User: Which surface of this single-stranded DNA-binding protein from Terriglobia does the 75-residue minibinder cover?

Target: MLGLNNVQIIGNLGGAPDMKFLNDGKSHVVNFSVAVNERWKNRDGEPQERTTWLRVAAFNGIGQACAEHLSCGDGVYVEGRLQVREYEDKAGNARTSVEVVASKVRFLGRGNNHSEEKRPVPGQPKAKREQPLEPPMNESGTDSDVPF

Starting binder: SELEEFVRPFDTADDALGGLYYEGTQPGYSADEIIRELRMVADFLINEKGWSRAEVEKHFNHFAQMVREEAAAAQ

Modelled complex:
């Protein structure tokens, strides 16, 4: 279980954090996706972009803080451990799930969520859960939850 | 060390041990294996990082009990 496994990402949330309680009815996990955007110019001087989507799971205290302070579009720093899970979907196909289990989170965009901010509030991004830009929030086992 | 790097980003024993507990809910870990890892991290927090024994033991006992109860329910 323990080894050197550390992932650090900075990006923006794809949707509101989703909280789920565990079987004990007290513990919970909070899930959200983070879009990591990269921009550069190629050899011809043309602007290029790449977005990498990463699923984040945050347990209990870290998760609670995320659910309270983060909304769609907010900037976030996440440090955690990369978890790669193999599973079989409903059709019997082998699938791989990739997730960052958060150990530390810092709120970066609108990063003073409890202050008198006058900018657009979290949750106003154009993307909705059913739109292609924002992936649906699903447990593993569906083809539509590629970032989740 | 691997333990030092694991615990470094955490601010509280609840988060460190809770995160380890959550990782142990994934396939491939036995209950005994998870509890051993929780004990090892808890001891490191107390002995090497100087965290409160009372606080760390409280959270260790909580997560260890959750693991035992889940293992019993799965049988």
């Amino acid at each position: 279980m323990l080894g050197l496994n550390n992932v650090q990402i900075i990006g923006n949330l794809g949707g509101a954090p989703d909280m789920k309680f565990l079987n004990d009815g007290k513990s919970h996990v909070v899930n959200f996706s983070v879009a990591v955007n990269e921009r550069w110019k190629n050899r011809d001087g043309e602007p290029q972009e790449r977005t990498t989507w990463l699923r984040v799971a945050a347990f209990n205290g870290i998760g609670q803080a995320c659910a309270e302070h983060l909304s769609c579009g907010d900037g976030v720093y996440v440090e955690g451990r990369l978890q790669v899970r193999e599973y079989e979907d409903k059709a019997g196909n082998a699938r791989t799930s990739v997730e960052v289990v958060a150990s530390k989170v810092r709120f970066l965009g609108r990063g003073n969520n409890h202050s008198e901010e006058k900018r657009p509030v979290p949750g106003q991004p154009k993307a909705k859960r059913e739109q292609p830009l924002e992936p649906p929030m699903n447990e593993s086992g569906t083809d539509s939850d590629v970032p989740f | 060390s691997e333990l030092e790097e694991f615990v470094r980003p955490f601010d509280t024993a609840d988060d460190a041990l809770g995160g380890l507990y959550y990782e142990g809910t994934q396939p491939g870990y036995s209950a005994d294996e998870i509890i051993r890892e929780l004990r090892m991290v808890a001891d490191f927090l107390i002995n090497e990082k100087g965290w409160s024994r009372a606080e760390v033991e409280k959270h260790f006992n909580h997560f260890a009990q959750m693991v035992r109860e889940e293992a019993a329910a799965a049988q």

Model: The site spans several target strands, neighboring loops, the edge of a helix and the amino terminus. It mixes nonpolar side chains, such as Val29, Phe59 and Val101, with charged ones, such as Glu79, Arg81 and Lys104. Structures and binding changes alike are computed, reflecting how a model rates each interface, and none is measured.

User: Call the best design so far the reference. The first trial is D14F, in the binder's second helix. Is predicted binding lower or higher?

Model: Lower. The model cannot reliably place either the starting binder or this variant on the target, so no contact explains the cost of trading a charge for an aromatic ring.

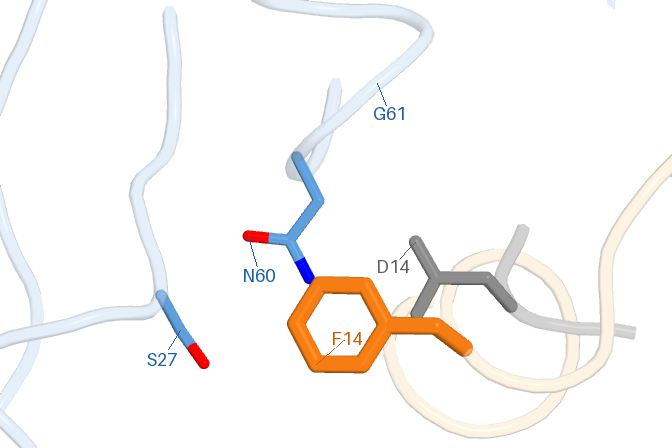
D14F near target Ser27, Asn60 and Gly61, with the old side chain gray, the new one orange and target residues blue. These views use one predicted model apiece and draw its polar contacts as dashes; some don't hold up in repeat predictions, and the text doesn't count them.

User: Would F6Q, in the first helix, bind less well than the reference?

Model: Yes, it is predicted to bind less well. Its position stays uncertain, so blaming the loss of nonpolar surface is only a guess.

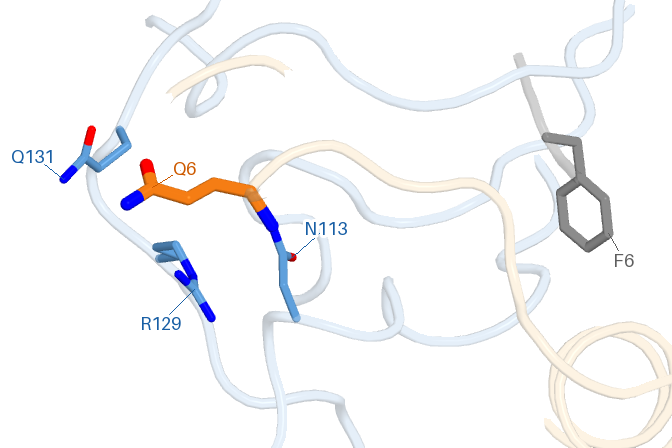
F6Q, with the old binder laid onto the new pose, near target Asn113, Arg129 and Gln131.

User: How does Y22F, in the second helix, alter the interaction?

Model: The modelled interaction is diminished. Only a hydroxyl is removed, which suggests that it matters, though there is no dependable structure to show why.

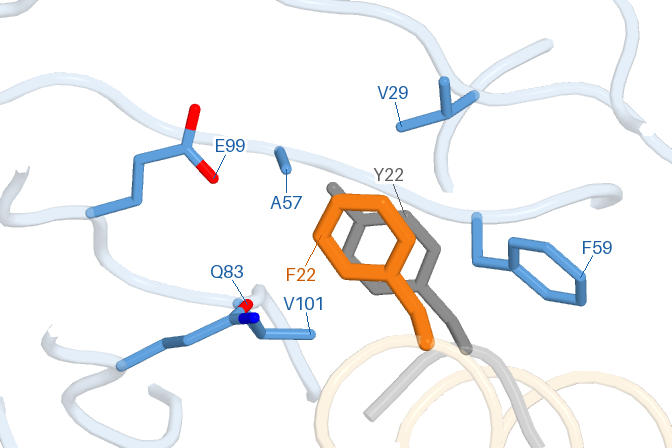
Y22F amid target Val29, Ala57, Phe59, Gln83, Glu99 and Val101.

User: With E37K in the third helix, would the binder hold on more firmly?

Model: No, less firmly, the prediction says. The replacement reverses a charge, but the complex is too uncertain to identify any partner that it repels.

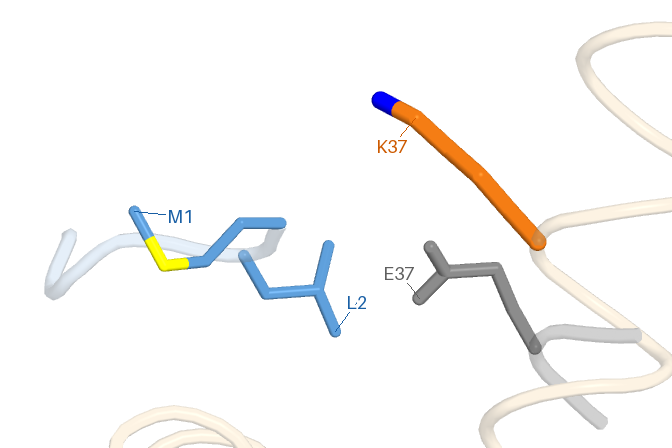
E37K beside target Met1 and Leu2.

User: Does F10E, in the loop after the first helix, raise, lower or preserve binding?

Model: It lowers predicted binding. An acid takes the place of an aromatic ring, and the binder still has no settled position.

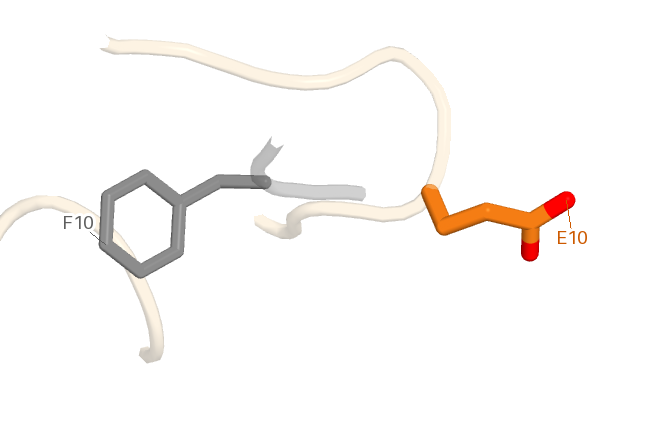
F10E, with the old binder laid onto the new pose and no target residue close enough to draw.

User: Is binding lower or higher after E2N, in the first helix?

Model: Neither; it is computed to be essentially the same, with placement still unresolved. That charge seems to matter little here, and the starting design remains the reference.

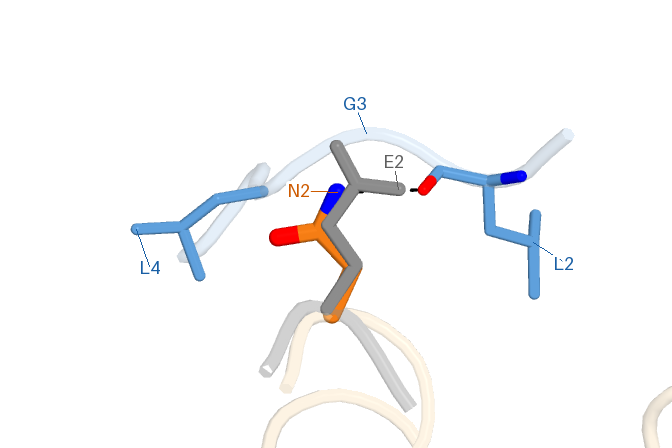
E2N beside target Leu2, Gly3 and Leu4.

User: Would F10H bind less well than the reference?

Model: Yes, less well in the model, again without trustworthy contacts. Both histidine and glutamate fall short of phenylalanine, so this loop position may prefer a nonpolar ring.

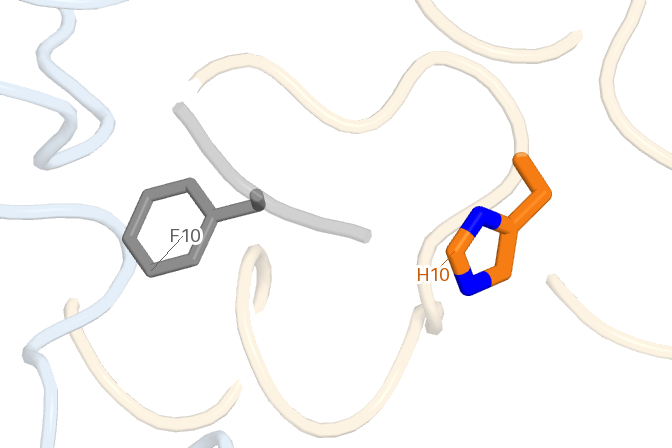
F10H, with the old binder overlaid on the new pose and no target residue within drawing range.

User: How do R8F in the first helix and E37T in the third together alter the interaction?

Model: The predicted interaction is diminished. Two charges disappear at once and the docking remains doubtful, so neither replacement can be singled out.

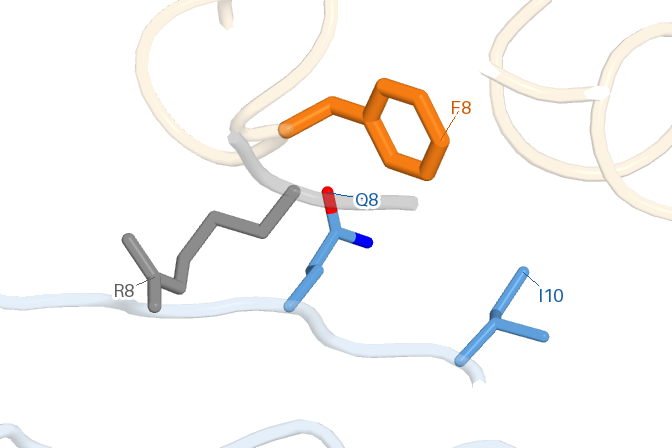
R8F, with the old binder laid onto the new pose, near target Gln8 and Ile10.

User: With P9K, in the first loop, would the binder hold on more firmly?

Model: No, it is expected to hold less firmly. No reliable arrangement emerges. Proline restricts the backbone, so lysine may loosen the loop.

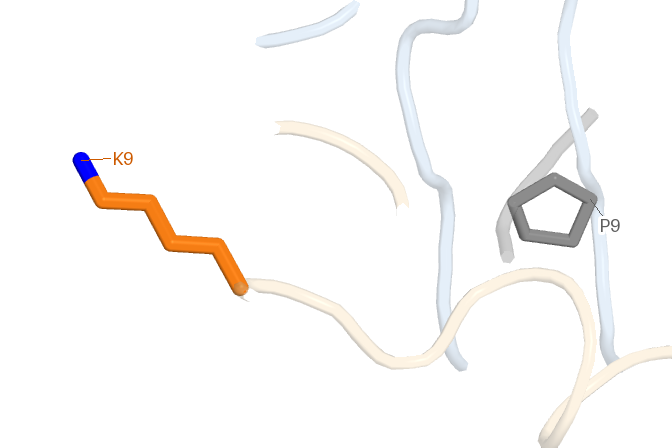
P9K, with the old binder overlaid on the new pose and no target residue near enough to show.

User: Does F63Y, in the fourth helix, raise, lower or preserve binding?

Model: It raises predicted binding greatly. The binder now takes a well-defined position, with its Tyr63 against target Phe59. Tyrosine keeps the ring for aromatic packing and adds a hydroxyl that may suit a partly exposed edge, although this contact alone does not explain so large a gain. The F63Y design becomes the reference.

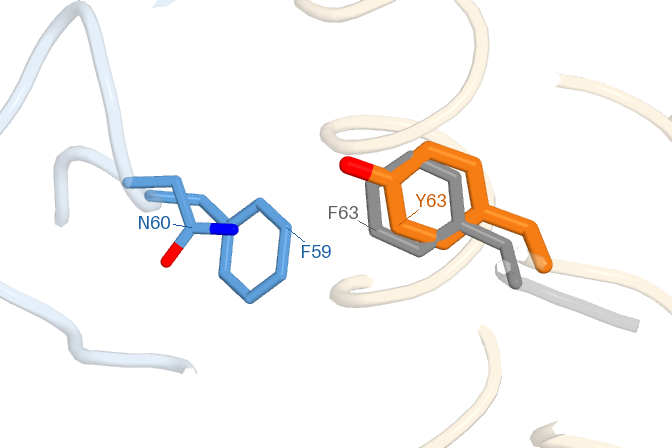
F63Y beside target Phe59 and Asn60.

User: Next come Y21P and Y29F together. Binder Tyr21, in the second helix, rests on target Phe59, while Tyr29, in a binder loop, has no consistent partner. Is binding lower or higher?

Model: Far lower in the prediction, and the defined placement is lost. Proline removes a ring from target Phe59 and probably disrupts the helix, but its effect cannot be separated from that of Y29F.

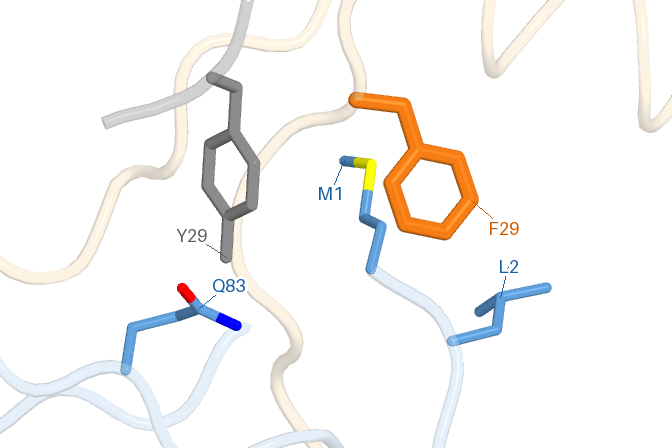
Y29F, with the variant laid onto the earlier pose, near target Met1, Leu2 and Gln83.

User: Binder Glu23, in the second helix, lies against target Arg81, Gln83 and Val101, forming a salt bridge with the arginine and a hydrogen bond with the glutamine. Would E23K bind less well than the reference?

Model: Yes, it is predicted to bind far less well, and the model can no longer place it reliably. Lysine would put a positive charge beside target Arg81, probably turning attraction into repulsion.

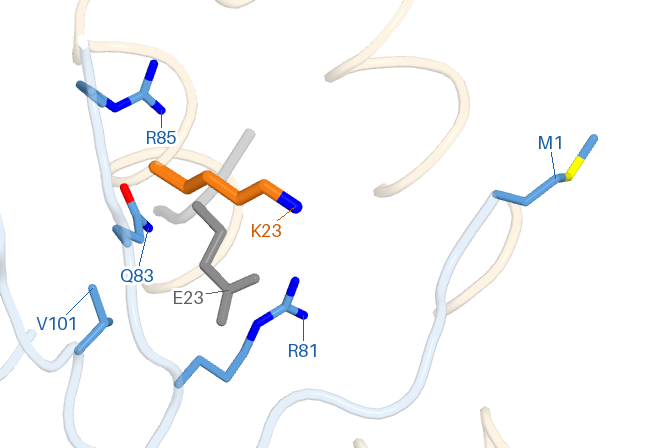
E23K among target Met1, Arg81, Gln83, Arg85 and Val101.

User: Binder Pro9 sits against target Glu79 and Ser103. How does P9Q alter the interaction?

Model: The computed interaction is greatly diminished, and the docking becomes uncertain. Glutamine, like lysine earlier, is long and flexible. Both results suggest that proline's compact, rigid ring shapes this loop to fit the target's strands.

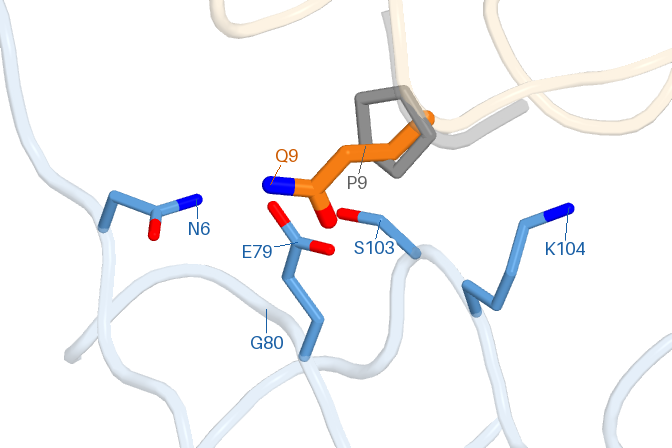
P9Q, overlaid on the earlier pose, near target Asn6, Glu79, Gly80, Ser103 and Lys104.

User: In this reference, binder Tyr22 nestles among target Val29, Ala57, Phe59 and Val101. With Y22F now, would the binder hold on more firmly?

Model: No, far less firmly in the model, with no dependable placement. Losing the hydroxyl is thus unfavorable in both backgrounds. The nonpolar contacts do not explain this, since phenylalanine could plausibly make them too.

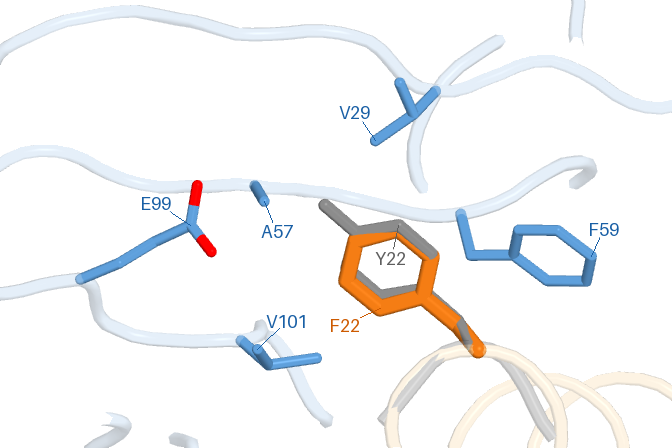
Y22F, overlaid on the earlier pose, amid target Val29, Ala57, Phe59, Glu99 and Val101.

User: Binder Asp15, in the second helix, touches target Ile62. Does D15Y raise, lower or preserve binding?

Model: It sharply lowers predicted binding and leaves the complex ill defined. Although a ring might seem a good partner for isoleucine, tyrosine may be too bulky beside this target helix.

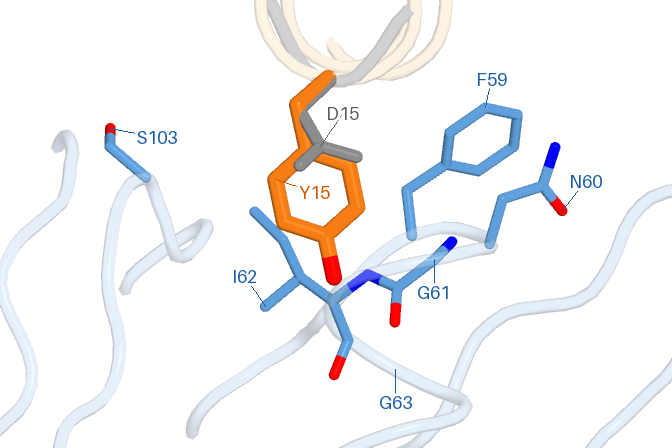
D15Y, overlaid on the earlier pose, near target Phe59, Asn60, Gly61, Ile62, Gly63 and Ser103.

User: Binder Gln26, in the loop after the second helix, only grazes target Arg85. Is binding lower or higher after Q26M?

Model: Higher, as modelled. Binder Met26 lies against target Gln83 and Arg85. Those residues have polar tips but hydrocarbon stems, and flexible, nonpolar methionine probably fits along the stems better than glutamine does. Q26M joins F63Y in the reference.

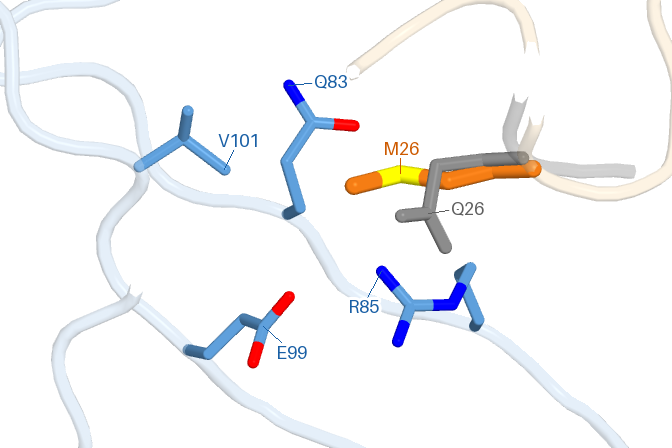
Q26M near target Gln83, Arg85, Glu99 and Val101.

User: Binder Leu20, in the second helix, brushes target Leu2, and binder Met66, in the fourth, leans on target Asp24. Would L20M with M66L bind less well than the reference?

Model: Yes, far less well by prediction, and its position becomes unreliable. Both replacements stay nonpolar, so the difference between branched and unbranched shapes may matter, at either position or both.

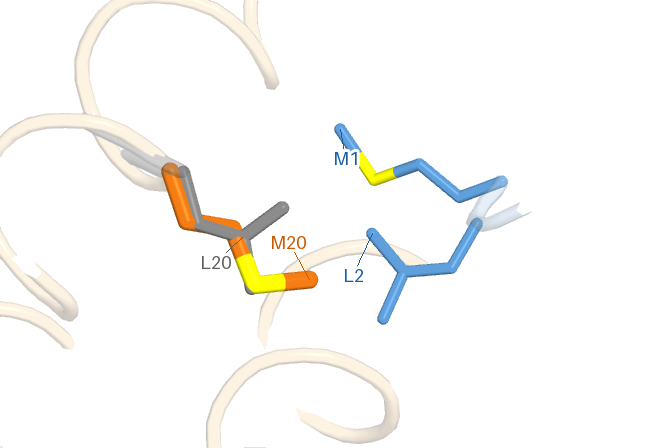
L20M, overlaid on the earlier pose, beside target Met1 and Leu2.

User: Binder Gly19, in the second helix, makes only glancing contact with target Phe59, and binder Leu45, in the third, has no regular target partner. How do G19N and L45M together alter the interaction?

Model: The predicted interaction is enhanced. Binder Asn19 hydrogen-bonds to the backbone of target Ala102, while binder Met45 makes no consistent target contact. Asparagine's amide can reach a backbone group in a strand as glycine cannot, which offers a plausible reason, but neither replacement is tested alone. Both are carried forward.

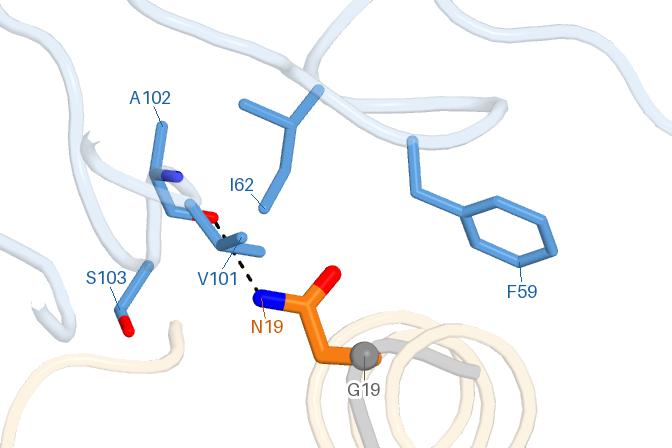
G19N near target Phe59, Ile62, Val101, Ala102 and Ser103.

User: Which design is best overall?

Model: The one carrying G19N, Q26M, L45M and F63Y. It is predicted to bind far better than the start, with a confidently modelled interface.

Final binder: SELEEFVRPFDTADDALGNLYYEGTMPGYSADEIIRELRMVADFMINEKGWSRAEVEKHFNHYAQMVREEAAAAQ

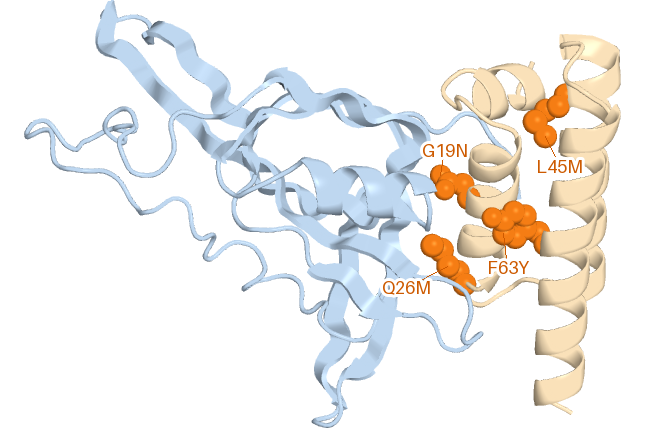
The whole final complex, with the target pale blue, the binder pale orange and side chains that differ from the start as orange spheres.

User: What does this target want from a binder?

Model: The predictions favor aromatic rings around target Phe59, supplied by binder Tyr21, Tyr22 and Tyr63. In the final design, Tyr22 also reaches target Leu22, Val29 and Val101. At binder positions 22 and 63, tyrosine is strongly preferred to phenylalanine.

Along the target's strands, they favor an acid at binder position 23 to meet target Arg81 and Gln83, methionine at 26 against target Gln83, and proline at 9 against target Glu79 and Ser103. Binder Phe10 and the small Asp15 cover target Ile62. Binder Asn19 adds a hydrogen bond to the target backbone, though its benefit is seen only together with Met45.

The final model also has salt bridges from binder Arg8, Asp11 and Glu69 to target Glu79, Lys104 and Lys26, respectively, but no trial isolates their value.

In the binder, the predictions argue against lysine at 23 or 37, bulky rings at 14 or 15, polar replacements for Phe6 or Phe10, and flexible residues at 9. Paired trials also suggest caution with proline in the second helix and with reshaping Leu20 and Met66.